Sixteen steps on a minibinder for a fly sulfurtransferase

The target was a sulfurtransferase from Diptera.
Target sequence: MKRVYHTSTLLSIVGRRLLQAQQQQAPHNRVTKSISYALRSLAKMATYEEIKDVPNHPEVYLIDVRNKDELASTGAIPASINIPLPELEAAFKMPDNDFKTNFNRPKPTEETVLIFSCLKGGRAQKAADMAVEKGFKNAKPYPGSWTEWAQKEGL
Starting binder: SMSREELLAELKEIEEDMKELKAFIKKRKKEPGSKELEEIYKELKKILKKLQRKARSGNYDEGDVNRFLKAAAKLLHKVQKVIFKED

Predicted structure:
């Protein structure tokens, strides 16, 4: 584990590639591709309106990466499932039947739309980045997360 | 390093991707930080257009490309910080 991976915000896939380019350690064409990737990733983020519509799209996985006690304290966004961030990698690696038993949903595929939520967005970004690293092509964060949801729902 | 034609192609792709970022910023115009995001978008567009002009004229060097990449990376990092709060 070298300096490429040492801060949570700066160690995201996008942030690491941009930082490497700033230090001139990567070829320019890889850096321009990383800029394009960063722009597309930022533009894909889930909005409140998309989250509100999730119950009408059972194929979409809305994953709350907060710890269980946080959800017990606030409640959960409708149709979400809870996989705390520390457990997320193991959840993606477990056998399909174990996932269905633990979460009452089929294990997602690489094509499944995954939307991650947390309290304020930071953990959701980390979760989405990890999912992309694991091959999930349609993973994205809900940046407003519970804080925005509660505000817009009047909770 | 990239050829001039490769650079122009990559900058064109970045320009197209910026249209989607602009649309995203518009959708959240009433949210906190939207003014900062608009300012960042304008600066990113400005540095992109500057490098495009130099590349089209052939009047550029590796320093120009490096300055663009460094500035763009810094601006995109600021976008992430405006949108996401650590929790």
Every structure and every effect on binding described here was computed, and none was measured at the bench.

1. The first incumbent was the starting design itself, and the first step was N66P. Binder residue N66 sat in helix 3 and hydrogen-bonded to H28 of the target. The N66P mutant was predicted to bind the target less avidly than the incumbent, so N66 stayed. The model gave no trustworthy placement for P66, so its contacts could not be read. A likely reason for the loss is that proline's side chain cannot form the hydrogen bond that asparagine's had offered to H28.

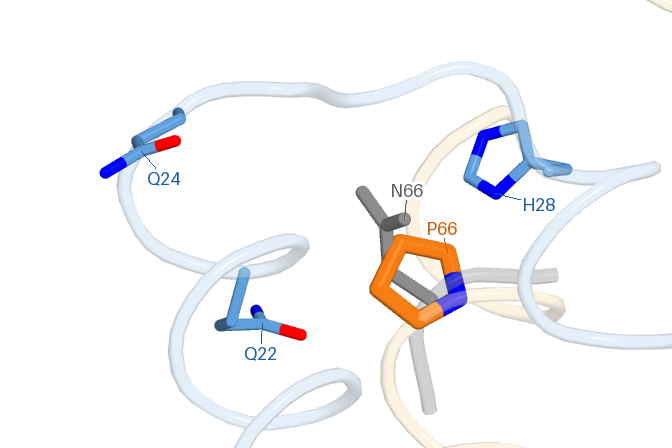
Close-up of N66P near target residues Q22, Q24 and H28, with the old side chain in gray, the new one in orange and the target's residues in blue. In every panel, a dashed line is a polar contact in that particular model; some don't hold up in repeat predictions, and the text doesn't count them.

2. Next came F84Y, in the loop after helix 3. The incumbent's F84 lay against a broad patch of the target: M45, G121, Q125, P141 and P143. The predicted verdict on F84Y was reduced binding, and F84 was kept. Here too the modelled position of the new side chain was too uncertain to interpret. Tyrosine is phenylalanine plus a hydroxyl, so the likely trouble was a polar group brought into a largely nonpolar contact.

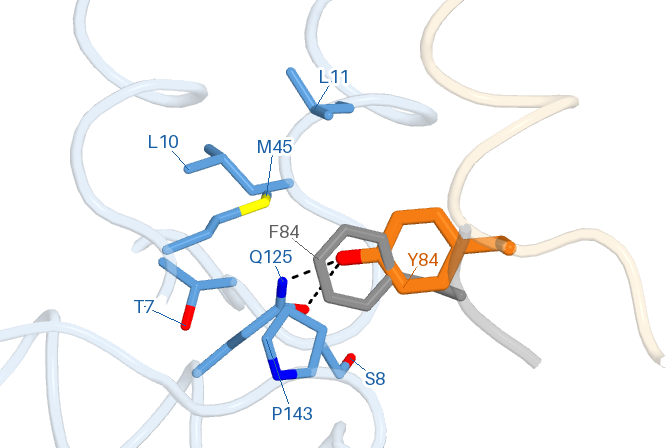
Close-up of F84Y, with target residues including L10, L11, M45, Q125 and P143.

3. This step made two replacements in helix 3, A73P and H77D. A73 had only grazed L18 of the target, and H77 had no steady contact with it. A73P + H77D vs. the incumbent: predicted stronger. Both replacements were carried forward. In the model, P73 rested on L18 and I35, while D77 still had no steady contact. Proline's larger nonpolar side chain probably suited those two nonpolar neighbors better than alanine's. The contacts showed nothing for D77 to add, but the pair was never separated, so its share remained open.

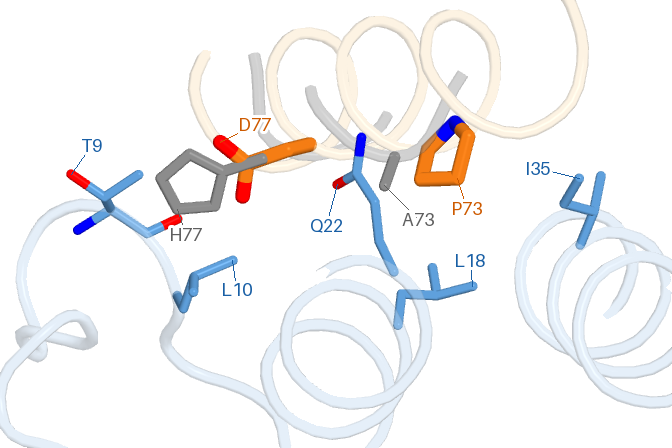
Close-up of A73P + H77D, with target residues including L10, L18, Q22 and I35.

4. Two replacements followed in helix 1, E10N and D17E. E10 hydrogen-bonded to T32, packed against T32 and K33, and formed a salt bridge with K33. D17 hydrogen-bonded to S36, packed against S36, L39 and R40, and paired its charge with R40. The E10N + D17E mutant was expected to bind the target less avidly than the incumbent, and neither replacement was kept. N10 held its hydrogen bond to T32 and added one to N29, but the salt bridge with K33 was gone. E17 kept R40 and lost S36. The lost charge at position 10 may have mattered, as may the lost hydrogen bond at 17; the step could not say which.

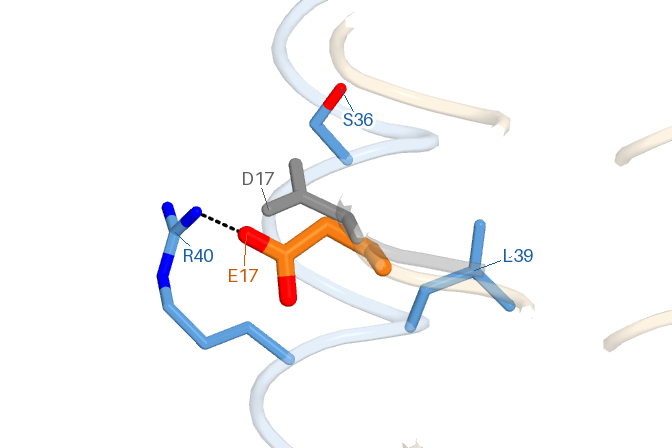
Close-up of D17E near target residues S36, L39 and R40.

5. Still in helix 1, the step was I14V. I14 had packed against T32 and I35 of the target. The predicted verdict on I14V was reduced binding, so the isoleucine stayed. V14 still met I35 but no longer reached T32. Valine is one carbon smaller than isoleucine, and the loss probably reflects that missing nonpolar surface.

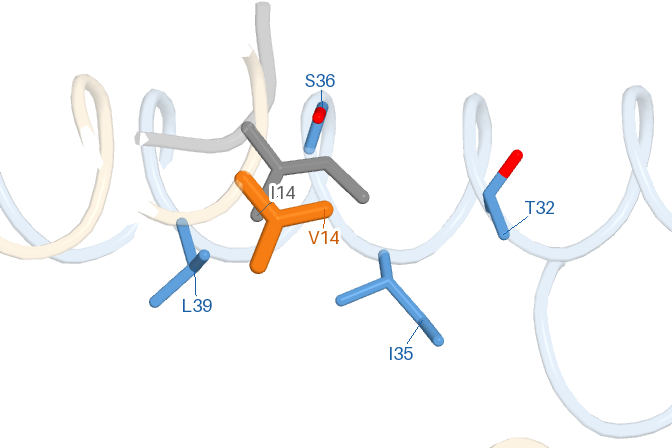
Close-up of I14V, with target residues T32, I35, S36 and L39.

6. The next replacement, E31Q, fell in the loop after helix 1. E31 had a mixed setting: a salt bridge with K152 of the target, but also E148 close by, carrying the same negative charge. E31Q vs. the incumbent: predicted equivalent. The incumbent was left as it was. Q31 gave up the salt bridge and formed a hydrogen bond to E148 instead. Neutral glutamine removed an attraction and a repulsion together, which may be why the two came out even.

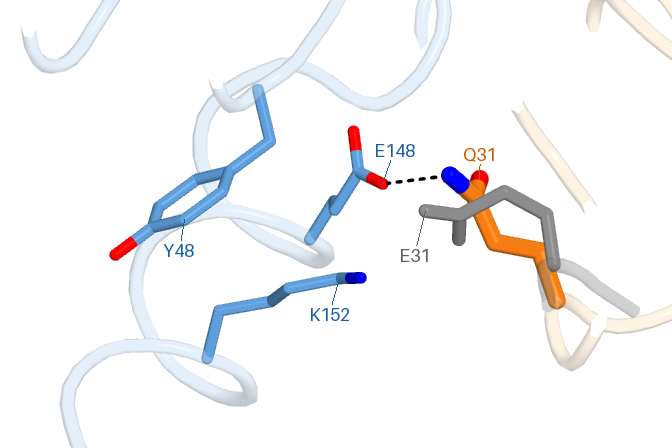
Close-up of E31Q near target residues Y48, E148 and K152.

7. Two replacements came together here: F68I in helix 3 and E86D in the loop near the end of the chain. F68 had only brushed I35, and E86 had only brushed K120. The F68I + E86D mutant was predicted to bind the target far less avidly than the incumbent, and both were dropped. I68 had no steady contact, and D86 still brushed K120. Elsewhere, E13 lost its salt bridge with K33, P73 lost I35 and L76 lost L39, while E10 gained packing on N29 and Q80 a hydrogen bond to T9. The direct contacts at the two edited positions were too slight to explain so large a drop, and the step did not show which replacement caused it.

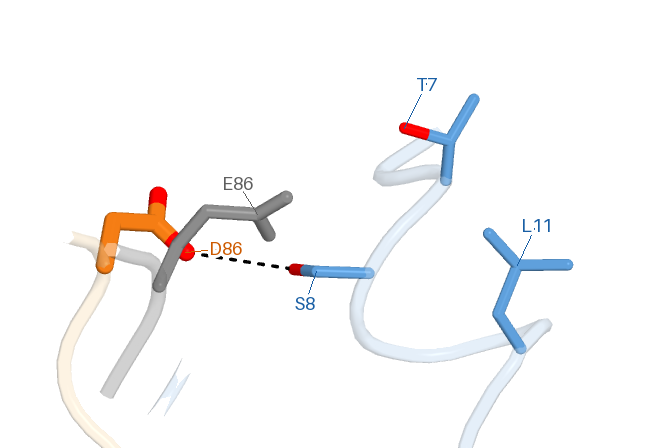
Close-up of E86D near target residues T7, S8 and L11.

8. The step was F24D, in helix 1. F24 had packed against A43 and M45 of the target. The predicted verdict on F24D was greatly reduced binding, and F24 remained. The model could not place D24 with any confidence. The probable reason is that a small, charged side chain was a poor substitute for a large aromatic one resting on two nonpolar residues.

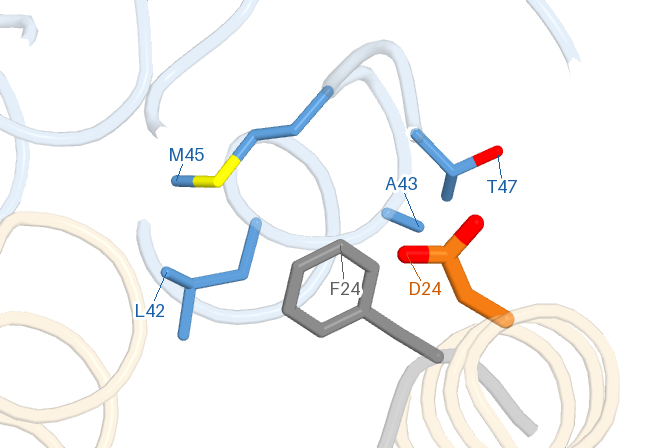
Close-up of F24D near target residues L42, A43, M45 and T47.

9. Then came Q80A, in helix 3. Q80 had made only glancing contact with L10, L11, S12 and L42. Q80A vs. the incumbent: predicted equivalent, and the glutamine was retained. A80 still grazed L42 and lost touch with the other three. With so little contact to begin with, there was probably little for the smaller alanine to lose.

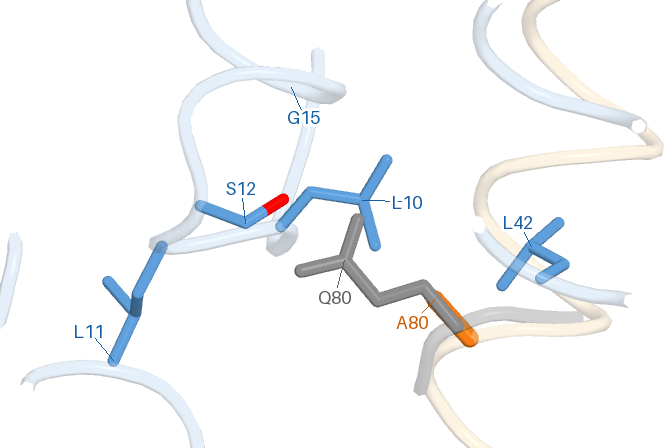
Close-up of Q80A, with target residues including L10, L11, S12 and L42.

10. This step paired E10D in helix 1 with V79A in helix 3. E10 still had its hydrogen bond to T32, its packing on T32 and K33, and its salt bridge with K33. V79 packed against L42. The E10D + V79A mutant was predicted to bind the target far more avidly than the incumbent, and both replacements were carried forward. D10 kept the hydrogen bond, the packing on T32 and the salt bridge. A79 merely grazed L42, while the neighboring Q80 now packed there. Aspartate kept the negative charge facing K33, which probably preserved that site, but the contacts did not account for the size of the gain or divide it between the two.

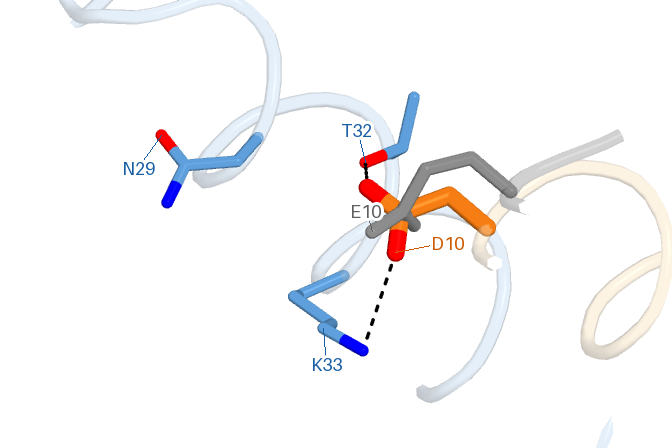
Close-up of E10D near target residues N29, T32 and K33.

11. E13R was tried together with F84Y. E13 had salt bridges with K33 and R40 and packed against S36; F84 still covered M45, G121, Q125, P141 and P143. The predicted verdict on E13R + F84Y was greatly reduced binding, and the incumbent stood. R13 had no steady contact with the target. Y84 could be placed this time: it hydrogen-bonded to Q125 and packed on M45, G121 and P143, but lost P141. D10 also lost its salt bridge with K33. Putting a positive charge near K33 and R40 was probably unfavorable, though F84Y may have contributed too.

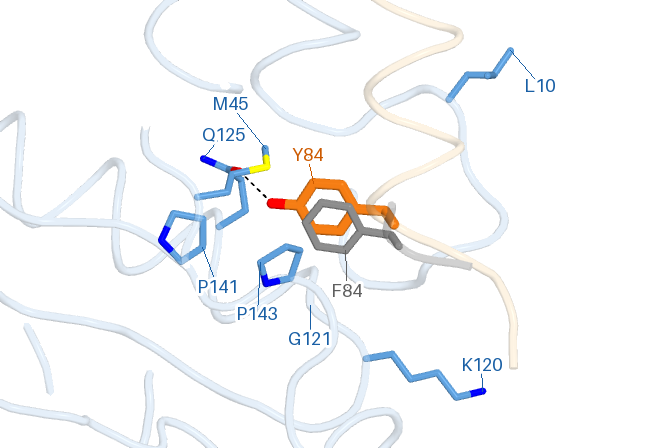
Close-up of F84Y, with target residues including M45, K120, G121, Q125 and P143.

12. F84Y appeared again, now with D17L. D17 hydrogen-bonded to S36, packed against L39 and R40, and formed a salt bridge with R40. D17L + F84Y vs. the incumbent: predicted far weaker. Neither was kept. L17 lay against S36, L39 and R40 but had neither the hydrogen bond nor the salt bridge. Y84 was left with only G121 and P143, and I14 and F24 each lost a contact. An uncharged leucine could not pair with R40, which is a likely part of the loss, but the two effects stayed entangled.

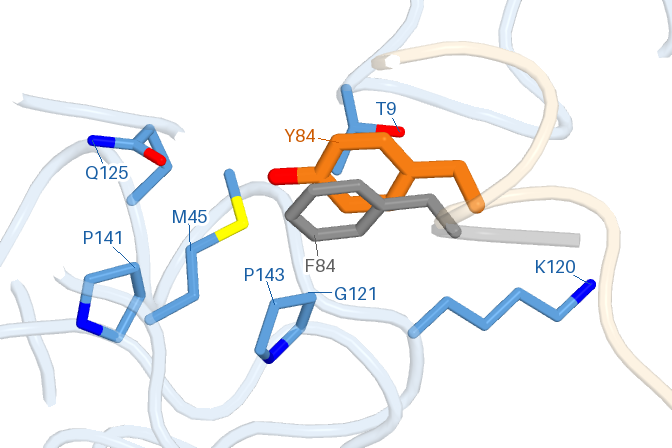
Close-up of F84Y, with target residues including T9, M45, G121, P141 and P143.

13. The step was K81M + E86L. K81, in helix 3, had no steady contact with the target, and E86, in the final loop, only brushed T7. The K81M + E86L mutant was expected to bind the target just as the incumbent did, and the incumbent was not changed. M81 was equally detached, and L86 still just brushed T7. Side chains with so little to do at the interface probably had little to lose.

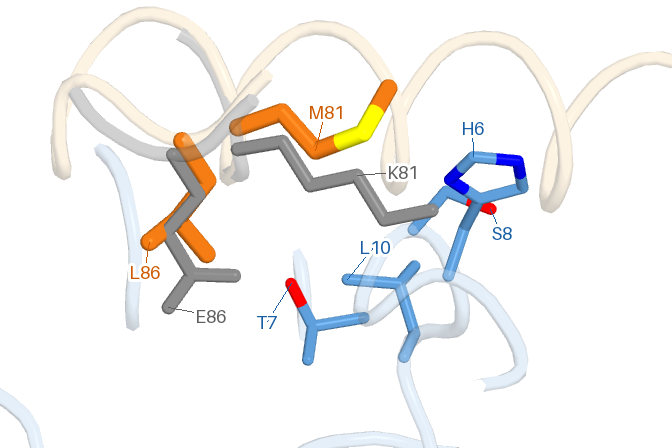
Close-up of K81M + E86L near target residues H6, T7, S8 and L10.

14. Position 10 was revisited with D10F. D10 had hydrogen-bonded to T32, packed against it and formed a salt bridge with K33. The predicted verdict on D10F was greatly reduced binding, so the aspartate stayed. F10 packed on T32 and I35, but the hydrogen bond and the salt bridge were gone. E13 also lost K33 and S36, and M2 lost N29. Phenylalanine has no charge to offer K33, and the added nonpolar contact apparently did not make up for that.

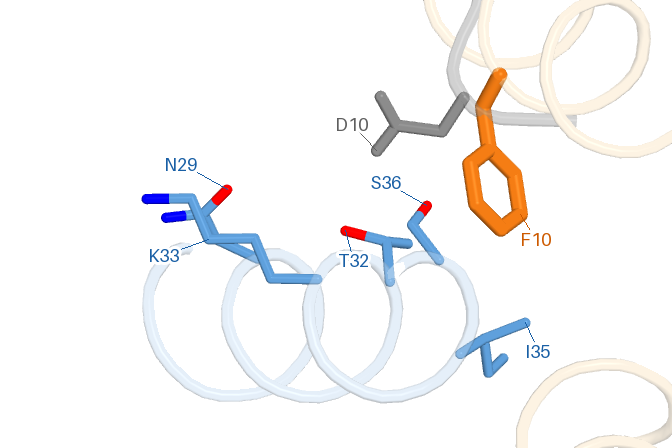
Close-up of D10F, with target residues N29, T32, K33, I35 and S36.

15. Position 24 was revisited with F24Q. F24 still packed against A43 and M45. F24Q vs. the incumbent: predicted stronger, and Q24 was carried forward. Q24 kept its packing on both residues and added hydrogen bonds to their backbones. The whole pose shifted as well: L21 packed on L42, R28 on M45, and the backbone of K30 hydrogen-bonded to K152, while D10 and E13 lost their salt bridges with K33. Glutamine is polar but uncharged and long enough to pack, which probably let it do both jobs at once.

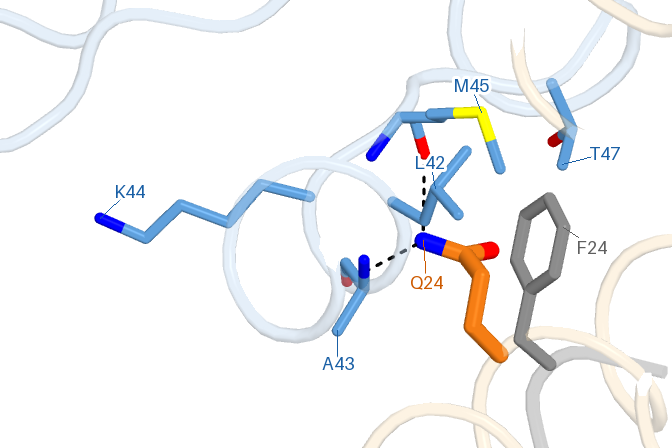
Close-up of F24Q near target residues L42, A43, K44, M45 and T47.

16. The step was D17R + E31Y. D17 held S36 by a hydrogen bond and R40 by a salt bridge, and packed on both and on L39. In the shifted pose, E31 packed on T47, hydrogen-bonded to the backbone of Y48 and paired with K152, with E148 still close. The D17R + E31Y mutant was predicted to bind the target far less avidly than the incumbent, and neither replacement was kept. R17 packed on the same three residues but now faced R40 with a like charge. Y31 kept only the bond to Y48. Repulsion at R40 is the likeliest reason, though the lost salt bridge with K152 may have added to it.

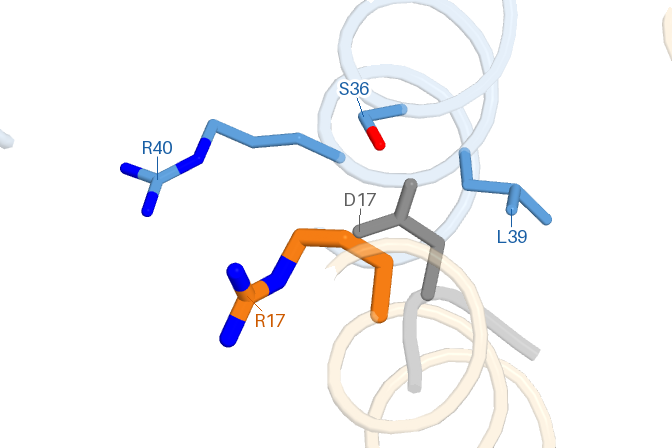
Close-up of D17R near target residues S36, L39 and R40.

The best design was therefore the one reached at step 15, carrying E10D, F24Q, A73P, H77D and V79A. It was predicted to bind far more strongly than the start.
Final binder: SMSREELLADLKEIEEDMKELKAQIKKRKKEPGSKELEEIYKELKKILKKLQRKARSGNYDEGDVNRFLKAAPKLLDKAQKVIFKED

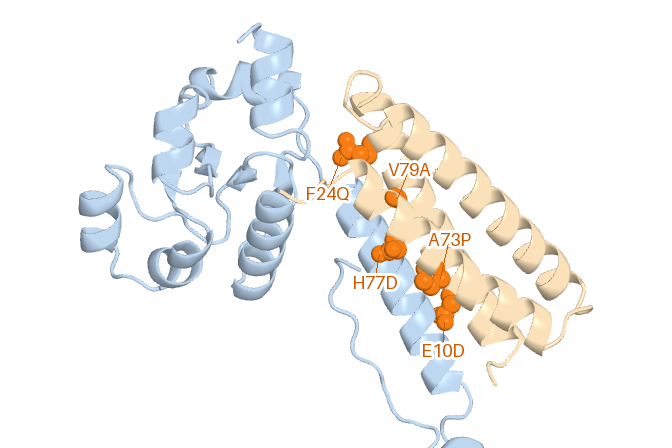
The whole final complex, with the target in pale blue, the binder in pale orange and the side chains that differ from the start as orange spheres.

What did this target want from a binder? The predictions favored acids in helix 1 facing its basic residues. Position 10 did best as aspartate, near T32 and K33; phenylalanine there was costly, and asparagine lost in a paired step. Position 17 favored aspartate, which served S36 and R40 together; glutamate, leucine and arginine all lost there, though always alongside another replacement. E13 faced the same basic patch, and arginine looked risky.

Between those acids, position 14 wanted the full bulk of isoleucine. Position 24 wanted a side chain that could pack on A43 and M45 and also hydrogen-bond to their backbones: glutamine beat phenylalanine, and aspartate failed badly. Position 84 wanted phenylalanine, since tyrosine lost alone and in both pairs. In helix 3, N66 was worth keeping for H28. Proline was unwelcome there, yet it was part of a gain at position 73, near I35. Alanine at 79 also came with a gain, its own share unknown.

Position 31 accepted glutamate or glutamine, and positions 80 and 81 seemed forgiving when tested. Position 86 was less clear, having been changed only in pairs. The predictions favored spending effort on the basic patch and the A43–M45 stretch, and avoiding positive charge near K33 and R40.